The target was a nuclear transport factor 2 family protein from an unclassified Novosphingobium, possibly a single domain of it: MATPTELVTHFVDLWEKDDGFTEAVNSYFTDNTVWENHGLLTTTGKEQALGFYHEFSKATGMTGMKIDMLAIAETGNKVLTHRIDRIIDANGTEVMTVPVMGIFEIDNGKIAAWRDYFDTLKNSPPSQ

The starting binder was a nanobody, numbered sequentially along its chain: EVQLVESGGGLVQAGGSLRLSCVASGIITDRNILAWYRQPPGNERDWVATIWGIRLFYADSVKGRFTVSRDNAKNTLYLQMNSLEPEDTATYYCWDLLRSIWGQGTLVTVSS

Co-folded model of the target and the binder:
Amino acid sequence: MATPTELVTHFVDLWEKDDGFTEAVNSYFTDNTVWENHGLLTTTGKEQALGFYHEFSKATGMTGMKIDMLAIAETGNKVLTHRIDRIIDANGTEVMTVPVMGIFEIDNGKIAAWRDYFDTLKNSPPSQ
Amino acid sequence: EVQLVESGGGLVQAGGSLRLSCVASGIITDRNILAWYRQPPGNERDWVATIWGIRLFYADSVKGRFTVSRDNAKNTLYLQMNSLEPEDTATYYCWDLLRSIWGQGTLVTVSS
């Protein structure tokens, strides 16, 4: 019997496998799952989530991820995570490193909502 | 309903340079994920470069030769293309990932 924490841990562990994000979404999302990248965009359901993931992967050269789970805590049906998400390209280069605070809402063994909070702005200098 | 308009394409000799512009009709900020793609004649559209805040991403085929940048005050994305090769011949498109919009494209032809 999986706890909400065990479910989220397995969901995130899948991201590191080949095609693992797709497997994770297919396993744990419903057609109503809300995935919020706070300050950036929000998707609803599997198709929108995988569509965004695919386009993001193309636009960054991402082929894989490495995730450091720094902390995880559970309150009721909610799971809070403090992570470092590392985006890896085909050459094995870490092209982006993102500290993330995330919250997952679990319902009937599925993710009902997933909200990631991270710095969506890397301040550029004013135009030179 | 933001629109993207590319310009700056043309004919250039191998080894030459061009600067492409993409003007957005709406506000762009450092939160926007903006990219250049290109479609060589008879081929699929290929990713070229992306800018997101201070993060810059390049396809291996253009690293060291192309530079993506933007001017938020002008709502404009740029692609500086140096050391052009005939294989760089393509229609170049800008793409706003978050809005899911494409420009209409600007043709670059690199002659040998």

The target's site included a helical stretch from Phe52 to Thr60, strand residues Leu40, Leu41 and Val95 to Val98, and several loops, one spanning Phe118 to Lys122. The nanobody met it with all three binding loops (CDR1 to CDR3) and part of its framework. Each design altered the incumbent, the best binder so far, and was compared with it. All structures and binding effects here were computed, and none is an experimental result.

In CDR2, p.Phe57Leu was predicted to be strongly deleterious. The binder's phenylalanine had lain against target Thr60, Val95 and Met96, whereas the leucine variant could not be placed with confidence. Leucine is also hydrophobic, so the ring's size and flat shape probably mattered.

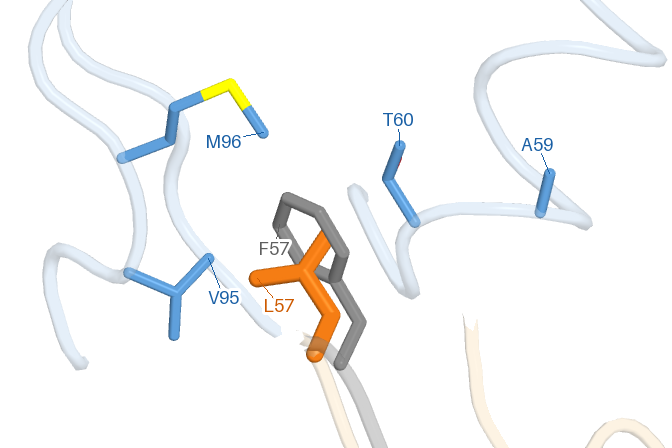
The p.Phe57Leu substitution near target Thr60, Val95 and Met96, with the old side chain gray, the new one orange and target residues blue. Each close-up shows one of several predicted models, with close polar atoms joined by dashes; the description keeps to bonds found in a majority of the models.

Combining p.Asp30Tyr in CDR1 with p.Gly53Gln in CDR2 gave a large predicted loss. Binder Asp30 had only grazed target Thr120 to Asn123, and Gly53 had made no lasting contact. No reliable complex emerged, and the effects of the two larger side chains could not be separated.

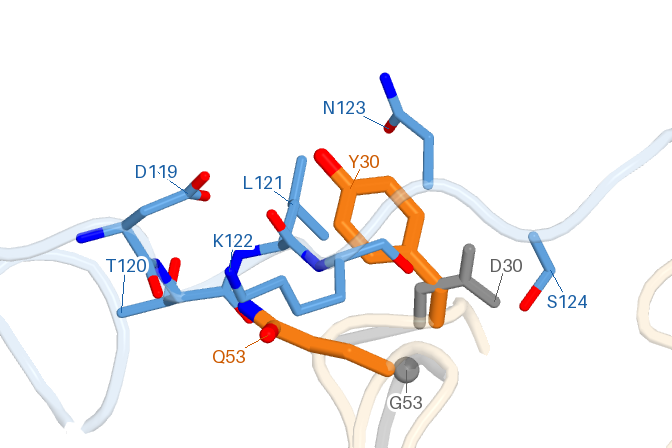
The p.Asp30Tyr and p.Gly53Gln variant, overlaid on the earlier pose beside target Asp119 to Ser124.

With p.Arg55Met in CDR2, predicted affinity was much lower. The arginine had rested on target Met96, and replacing it left the binding mode uncertain. A flexible, nonpolar chain might seem a good partner for Met96, but apparently that was not enough.

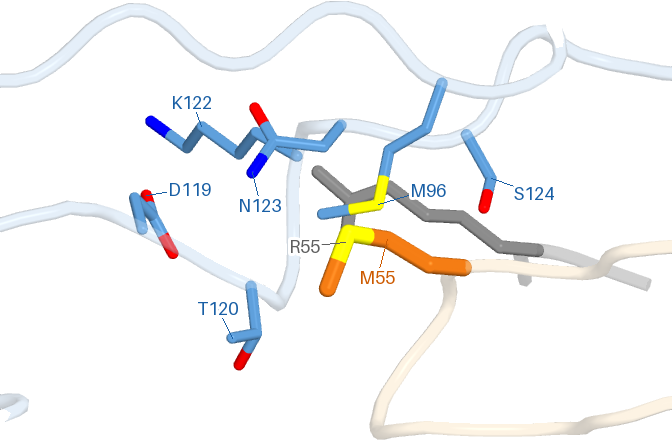
The p.Arg55Met substitution near target Met96, Asp119 and Lys122.

The CDR1 substitution p.Ile33Thr brought a steep predicted loss. Isoleucine had fitted against target Leu40 and Phe56, while the threonine design had no dependable placement. Threonine keeps the branched shape but is smaller and carries a hydroxyl, which probably suited this oily patch poorly.

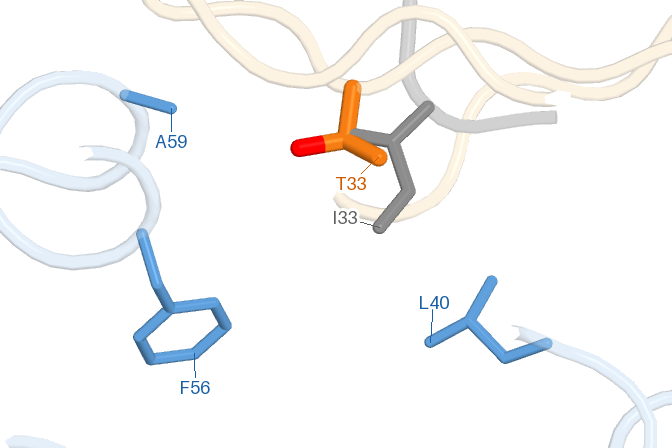
The p.Ile33Thr substitution beside target Leu40, Phe56 and Ala59.

Predicted affinity fell sharply with p.Gly53Pro in CDR2. The glycine had no steady hold on the target, so lost contacts did not explain why the model failed to settle on a complex. Glycine allows backbone angles that other residues resist, and the loop may have depended on them.

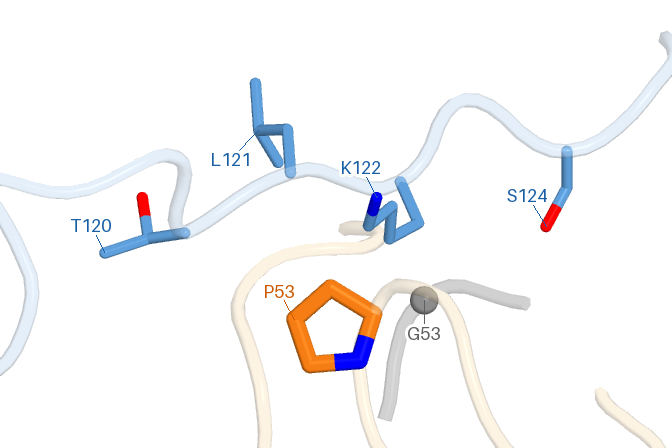
The p.Gly53Pro variant, overlaid on the earlier pose near target Thr120, Leu121 and Lys122.

For p.Arg55Asp in CDR2, the predicted effect was strongly deleterious. Arginine's contact with target Met96 gave way to an unresolved binding mode. A short, acidic side chain offers little surface for covering a methionine, although the earlier result showed that length alone would not suffice.

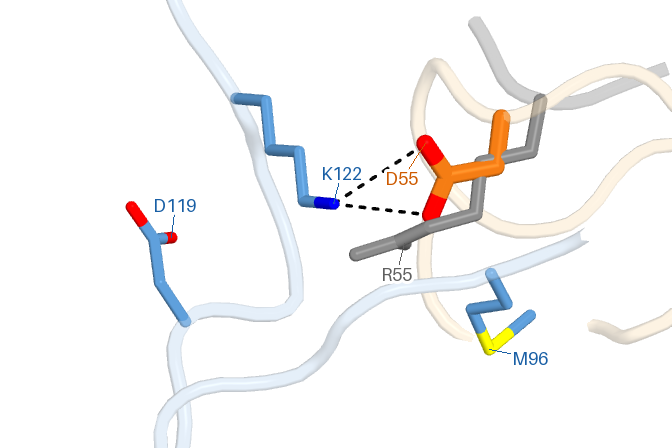
The p.Arg55Asp substitution near target Met96, Asp119 and Lys122.

In CDR3, p.Leu98Phe produced a large predicted loss. The binder's leucine had nestled against target Leu40 and Leu41, but the phenylalanine variant found no convincing fit. The rigid ring may have been too bulky for that space.

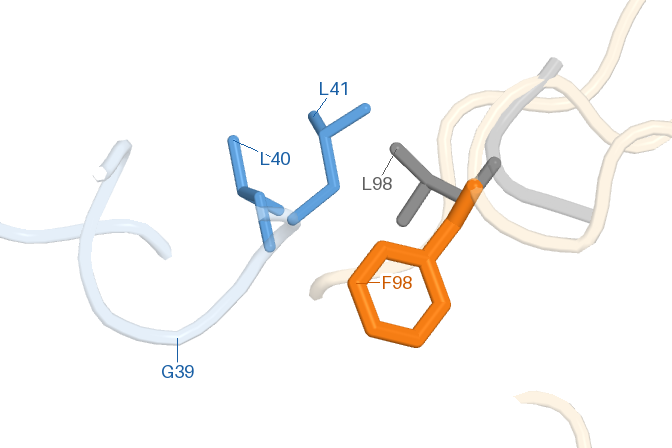
The p.Leu98Phe substitution beside target Gly39, Leu40 and Leu41.

The CDR2 substitution p.Ile54Tyr was predicted to be beneficial and became part of the incumbent. Isoleucine had touched only target Ser124, while tyrosine reached Asn123 as well, and binder Trp52 gained packing against target Thr120. A longer side chain with a polar tip plausibly suited this polar stretch better than a purely hydrophobic one.

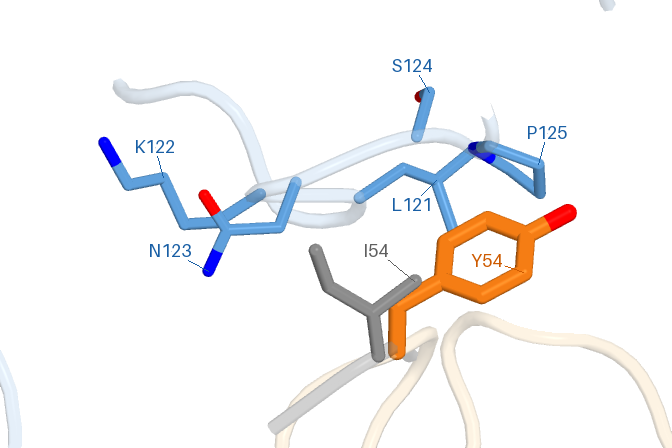
The p.Ile54Tyr substitution beside target Leu121 to Pro125.

Together, p.Gly53Asp and p.Tyr54Phe in CDR2 made predicted affinity far lower. Binder Gly53 had just brushed target Leu121, and Tyr54 had lain on Asn123 and Ser124, but the variant's position was unclear. Every design replacing Gly53 had fared badly, so this result could not be pinned on the missing tyrosine hydroxyl.

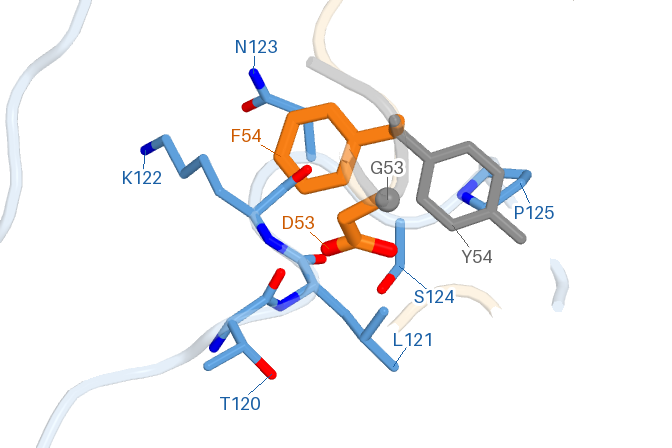
The p.Gly53Asp and p.Tyr54Phe variant, overlaid on the earlier pose near target Thr120 to Pro125.

In CDR3, p.Leu98Val gave a predicted gain and was carried forward. Leucine had contacted target Leu40 and Leu41, whereas valine touched only Leu40 in this model, so added contact was not the explanation. Alongside the phenylalanine result, this suggested a tight space that favored a compact hydrophobic residue.

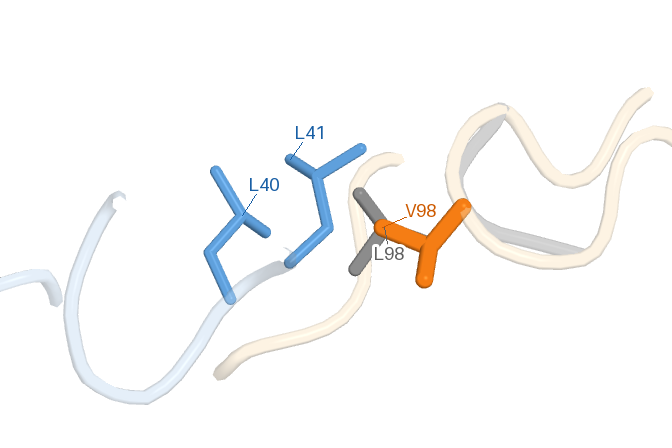
The p.Leu98Val substitution beside target Leu40 and Leu41.

With p.Arg55Tyr in CDR2 and p.Ser100Lys in CDR3, predicted affinity was higher, and both entered the incumbent. Binder Arg55 had been lying against target Met96 and Lys122, close to the lysine's like charge. Tyrosine kept the Met96 contact, added Thr120 and hydrogen-bonded to the backbone of Thr97. Binder Arg31 also gained packing on target Gly39 and hydrogen bonds to the backbones of His38 and Phe118. Neither serine nor lysine at binder position 100 made steady contact.

Methionine and aspartate had also removed the positive charge at position 55, albeit in the starting design, so relief of repulsion was unlikely to be the whole story. Tyrosine's ring and hydroxyl may have supplied what they lacked, but this design could not divide the credit between its two substitutions.

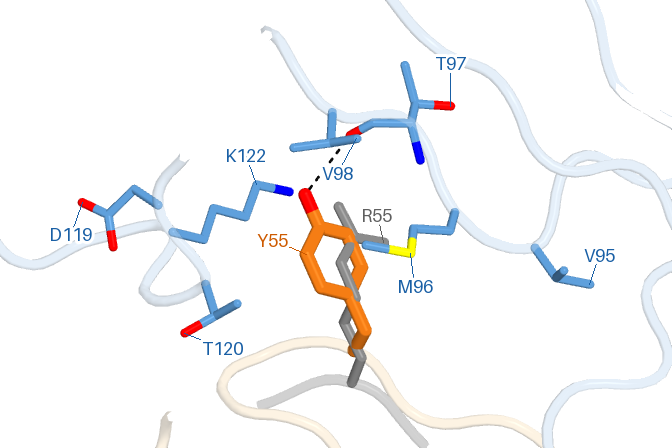
The p.Arg55Tyr substitution near target Met96, Thr97, Thr120 and Lys122.

The CDR2 pair p.Thr50Phe and p.Tyr54Trp was predicted to be strongly deleterious. Phenylalanine exchanged threonine's hydrogen bond to the backbone of target Ala59 for packing on Phe56 and Ala59. In the incumbent, binder Tyr54 now lay on target Leu121 and Lys122 and made a backbone-to-backbone hydrogen bond with Thr120. Tryptophan kept that bond and spread across Asp119 to Asn123.

The nanobody shifted, however, and despite new contacts through its Tyr37 and Trp52, its Asp30 lost touch with target Leu121, and its Arg31 with His38 and Gly39. Either larger ring may have displaced it, a reminder that added contacts need not mean a better fit.

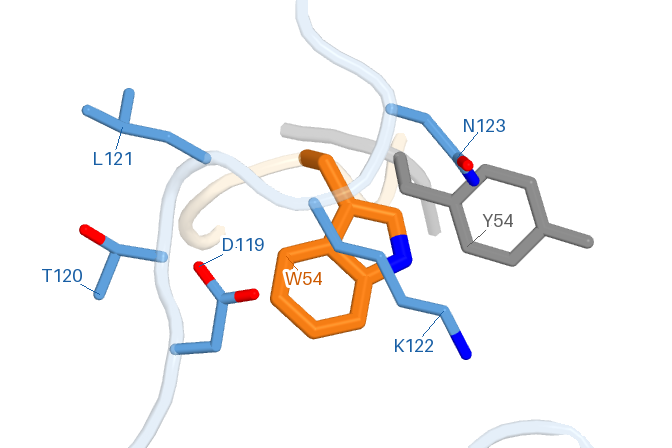
The p.Tyr54Trp substitution beside target Asp119 to Asn123.

A large predicted loss followed p.Phe57Asn in CDR2. Asparagine hydrogen-bonded to the backbone of target Thr60 but gave up the ring's packing on Thr60, Val95 and Met96. The salt bridge between binder Lys63 and target Asp89 also disappeared. As with leucine, the smaller side chain seemed unable to replace a broad aromatic surface.

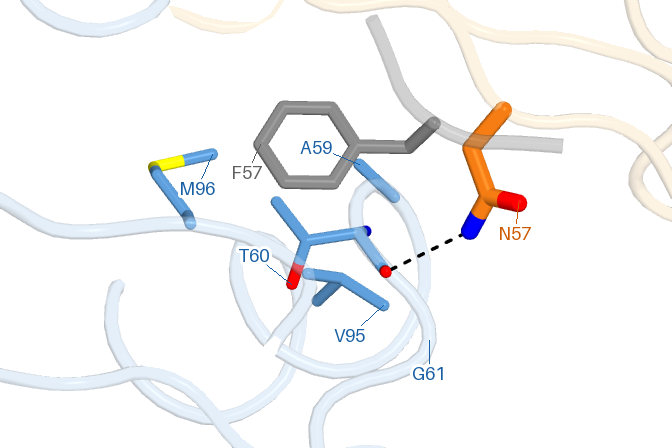
The p.Phe57Asn substitution near target Thr60, Val95 and Met96.

Pairing p.Thr50Ile in CDR2 with p.Val98Phe in CDR3 left predicted affinity far lower. Threonine had bonded to the backbone of target Ala59, and valine in the incumbent had reached both Leu40 and Leu41. The variant yielded no trustworthy arrangement. Phenylalanine at position 98 had already done badly alone, so the cost of losing threonine's hydroxyl remained unknown.

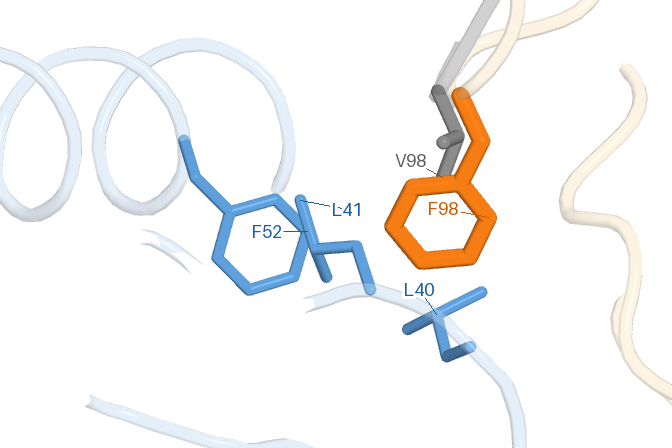
The p.Val98Phe substitution, with the variant overlaid on the earlier pose near target Leu40, Leu41 and Phe52.

In CDR2, p.Tyr54Asp was predicted to be roughly neutral, and the incumbent kept its tyrosine. Aspartate preserved the backbone bond with target Thr120 and the packing on Leu121 and Lys122, adding a hydrogen bond to the Lys122 backbone. Binder Asp30 gained a hydrogen bond to target Thr120 but came near the like charge of Asp119, while binder Tyr55 gained contact with target Thr97. A ring thus seemed dispensable at position 54, perhaps because a key bond ran through the backbone.

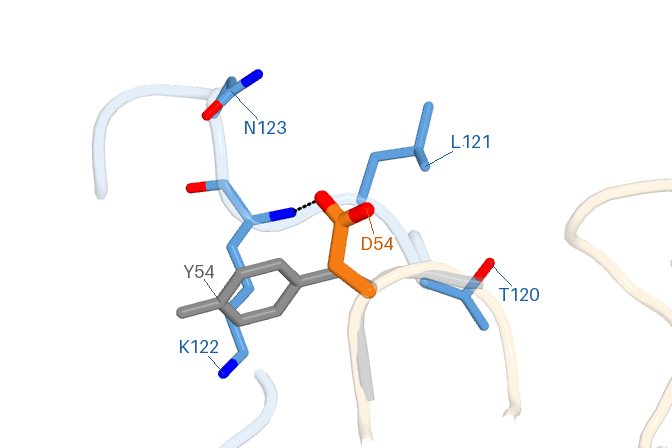
The p.Tyr54Asp substitution beside target Thr120 to Asn123.

The CDR3 substitution p.Lys100Gln resulted in a predicted loss. Neither side chain held a steady contact with the target, although binder Arg31 lost its packing on target Gly39. The contacts offered little explanation. Lysine may have helped through longer-range attraction, perhaps to target Glu55, and so may have shared in the earlier paired gain.

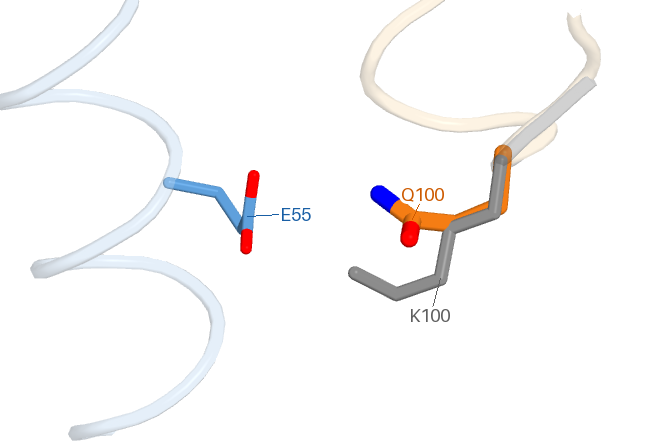
The p.Lys100Gln substitution, shown with target Glu55.

The best design carried p.Ile54Tyr, p.Arg55Tyr, p.Leu98Val and p.Ser100Lys. Its predicted affinity was much higher than that of the starting nanobody, and its interface was modelled with confidence: EVQLVESGGGLVQAGGSLRLSCVASGIITDRNILAWYRQPPGNERDWVATIWGYYLFYADSVKGRFTVSRDNAKNTLYLQMNSLEPEDTATYYCWDLVRKIWGQGTLVTVSS

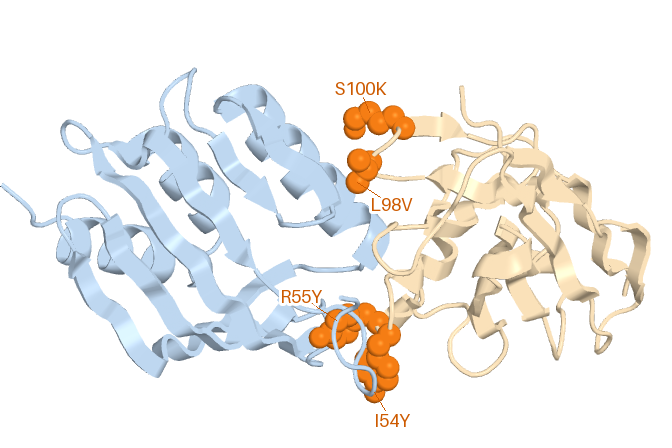
The final complex, with the target pale blue, the binder pale orange and side chains differing from the start shown as orange spheres.

Overall, the predictions favored a closely fitted hydrophobic center on the binder: Ile33 against target Leu40 and Phe56, aromatic Phe57 over Thr60, Val95 and Met96, and compact Val98 beside Leu40 and Leu41. Binder Trp47, Trp52 and Leu97 also carried this surface, though they were never varied. Around it, the binder hydrogen-bonded to the target's backbone through Arg31, Thr50 and Tyr55, the last also covering target Met96. Position 54 accepted tyrosine or aspartate, both able to form side-chain hydrogen bonds, and lysine was preferred to glutamine at position 100 despite making no steady contact.

The predictions disfavored smaller side chains at binder positions 33 and 57, methionine or aspartate at 55, and phenylalanine at 98. Every design replacing Gly53 or Thr50 also did badly, although Thr50 was only changed alongside another residue.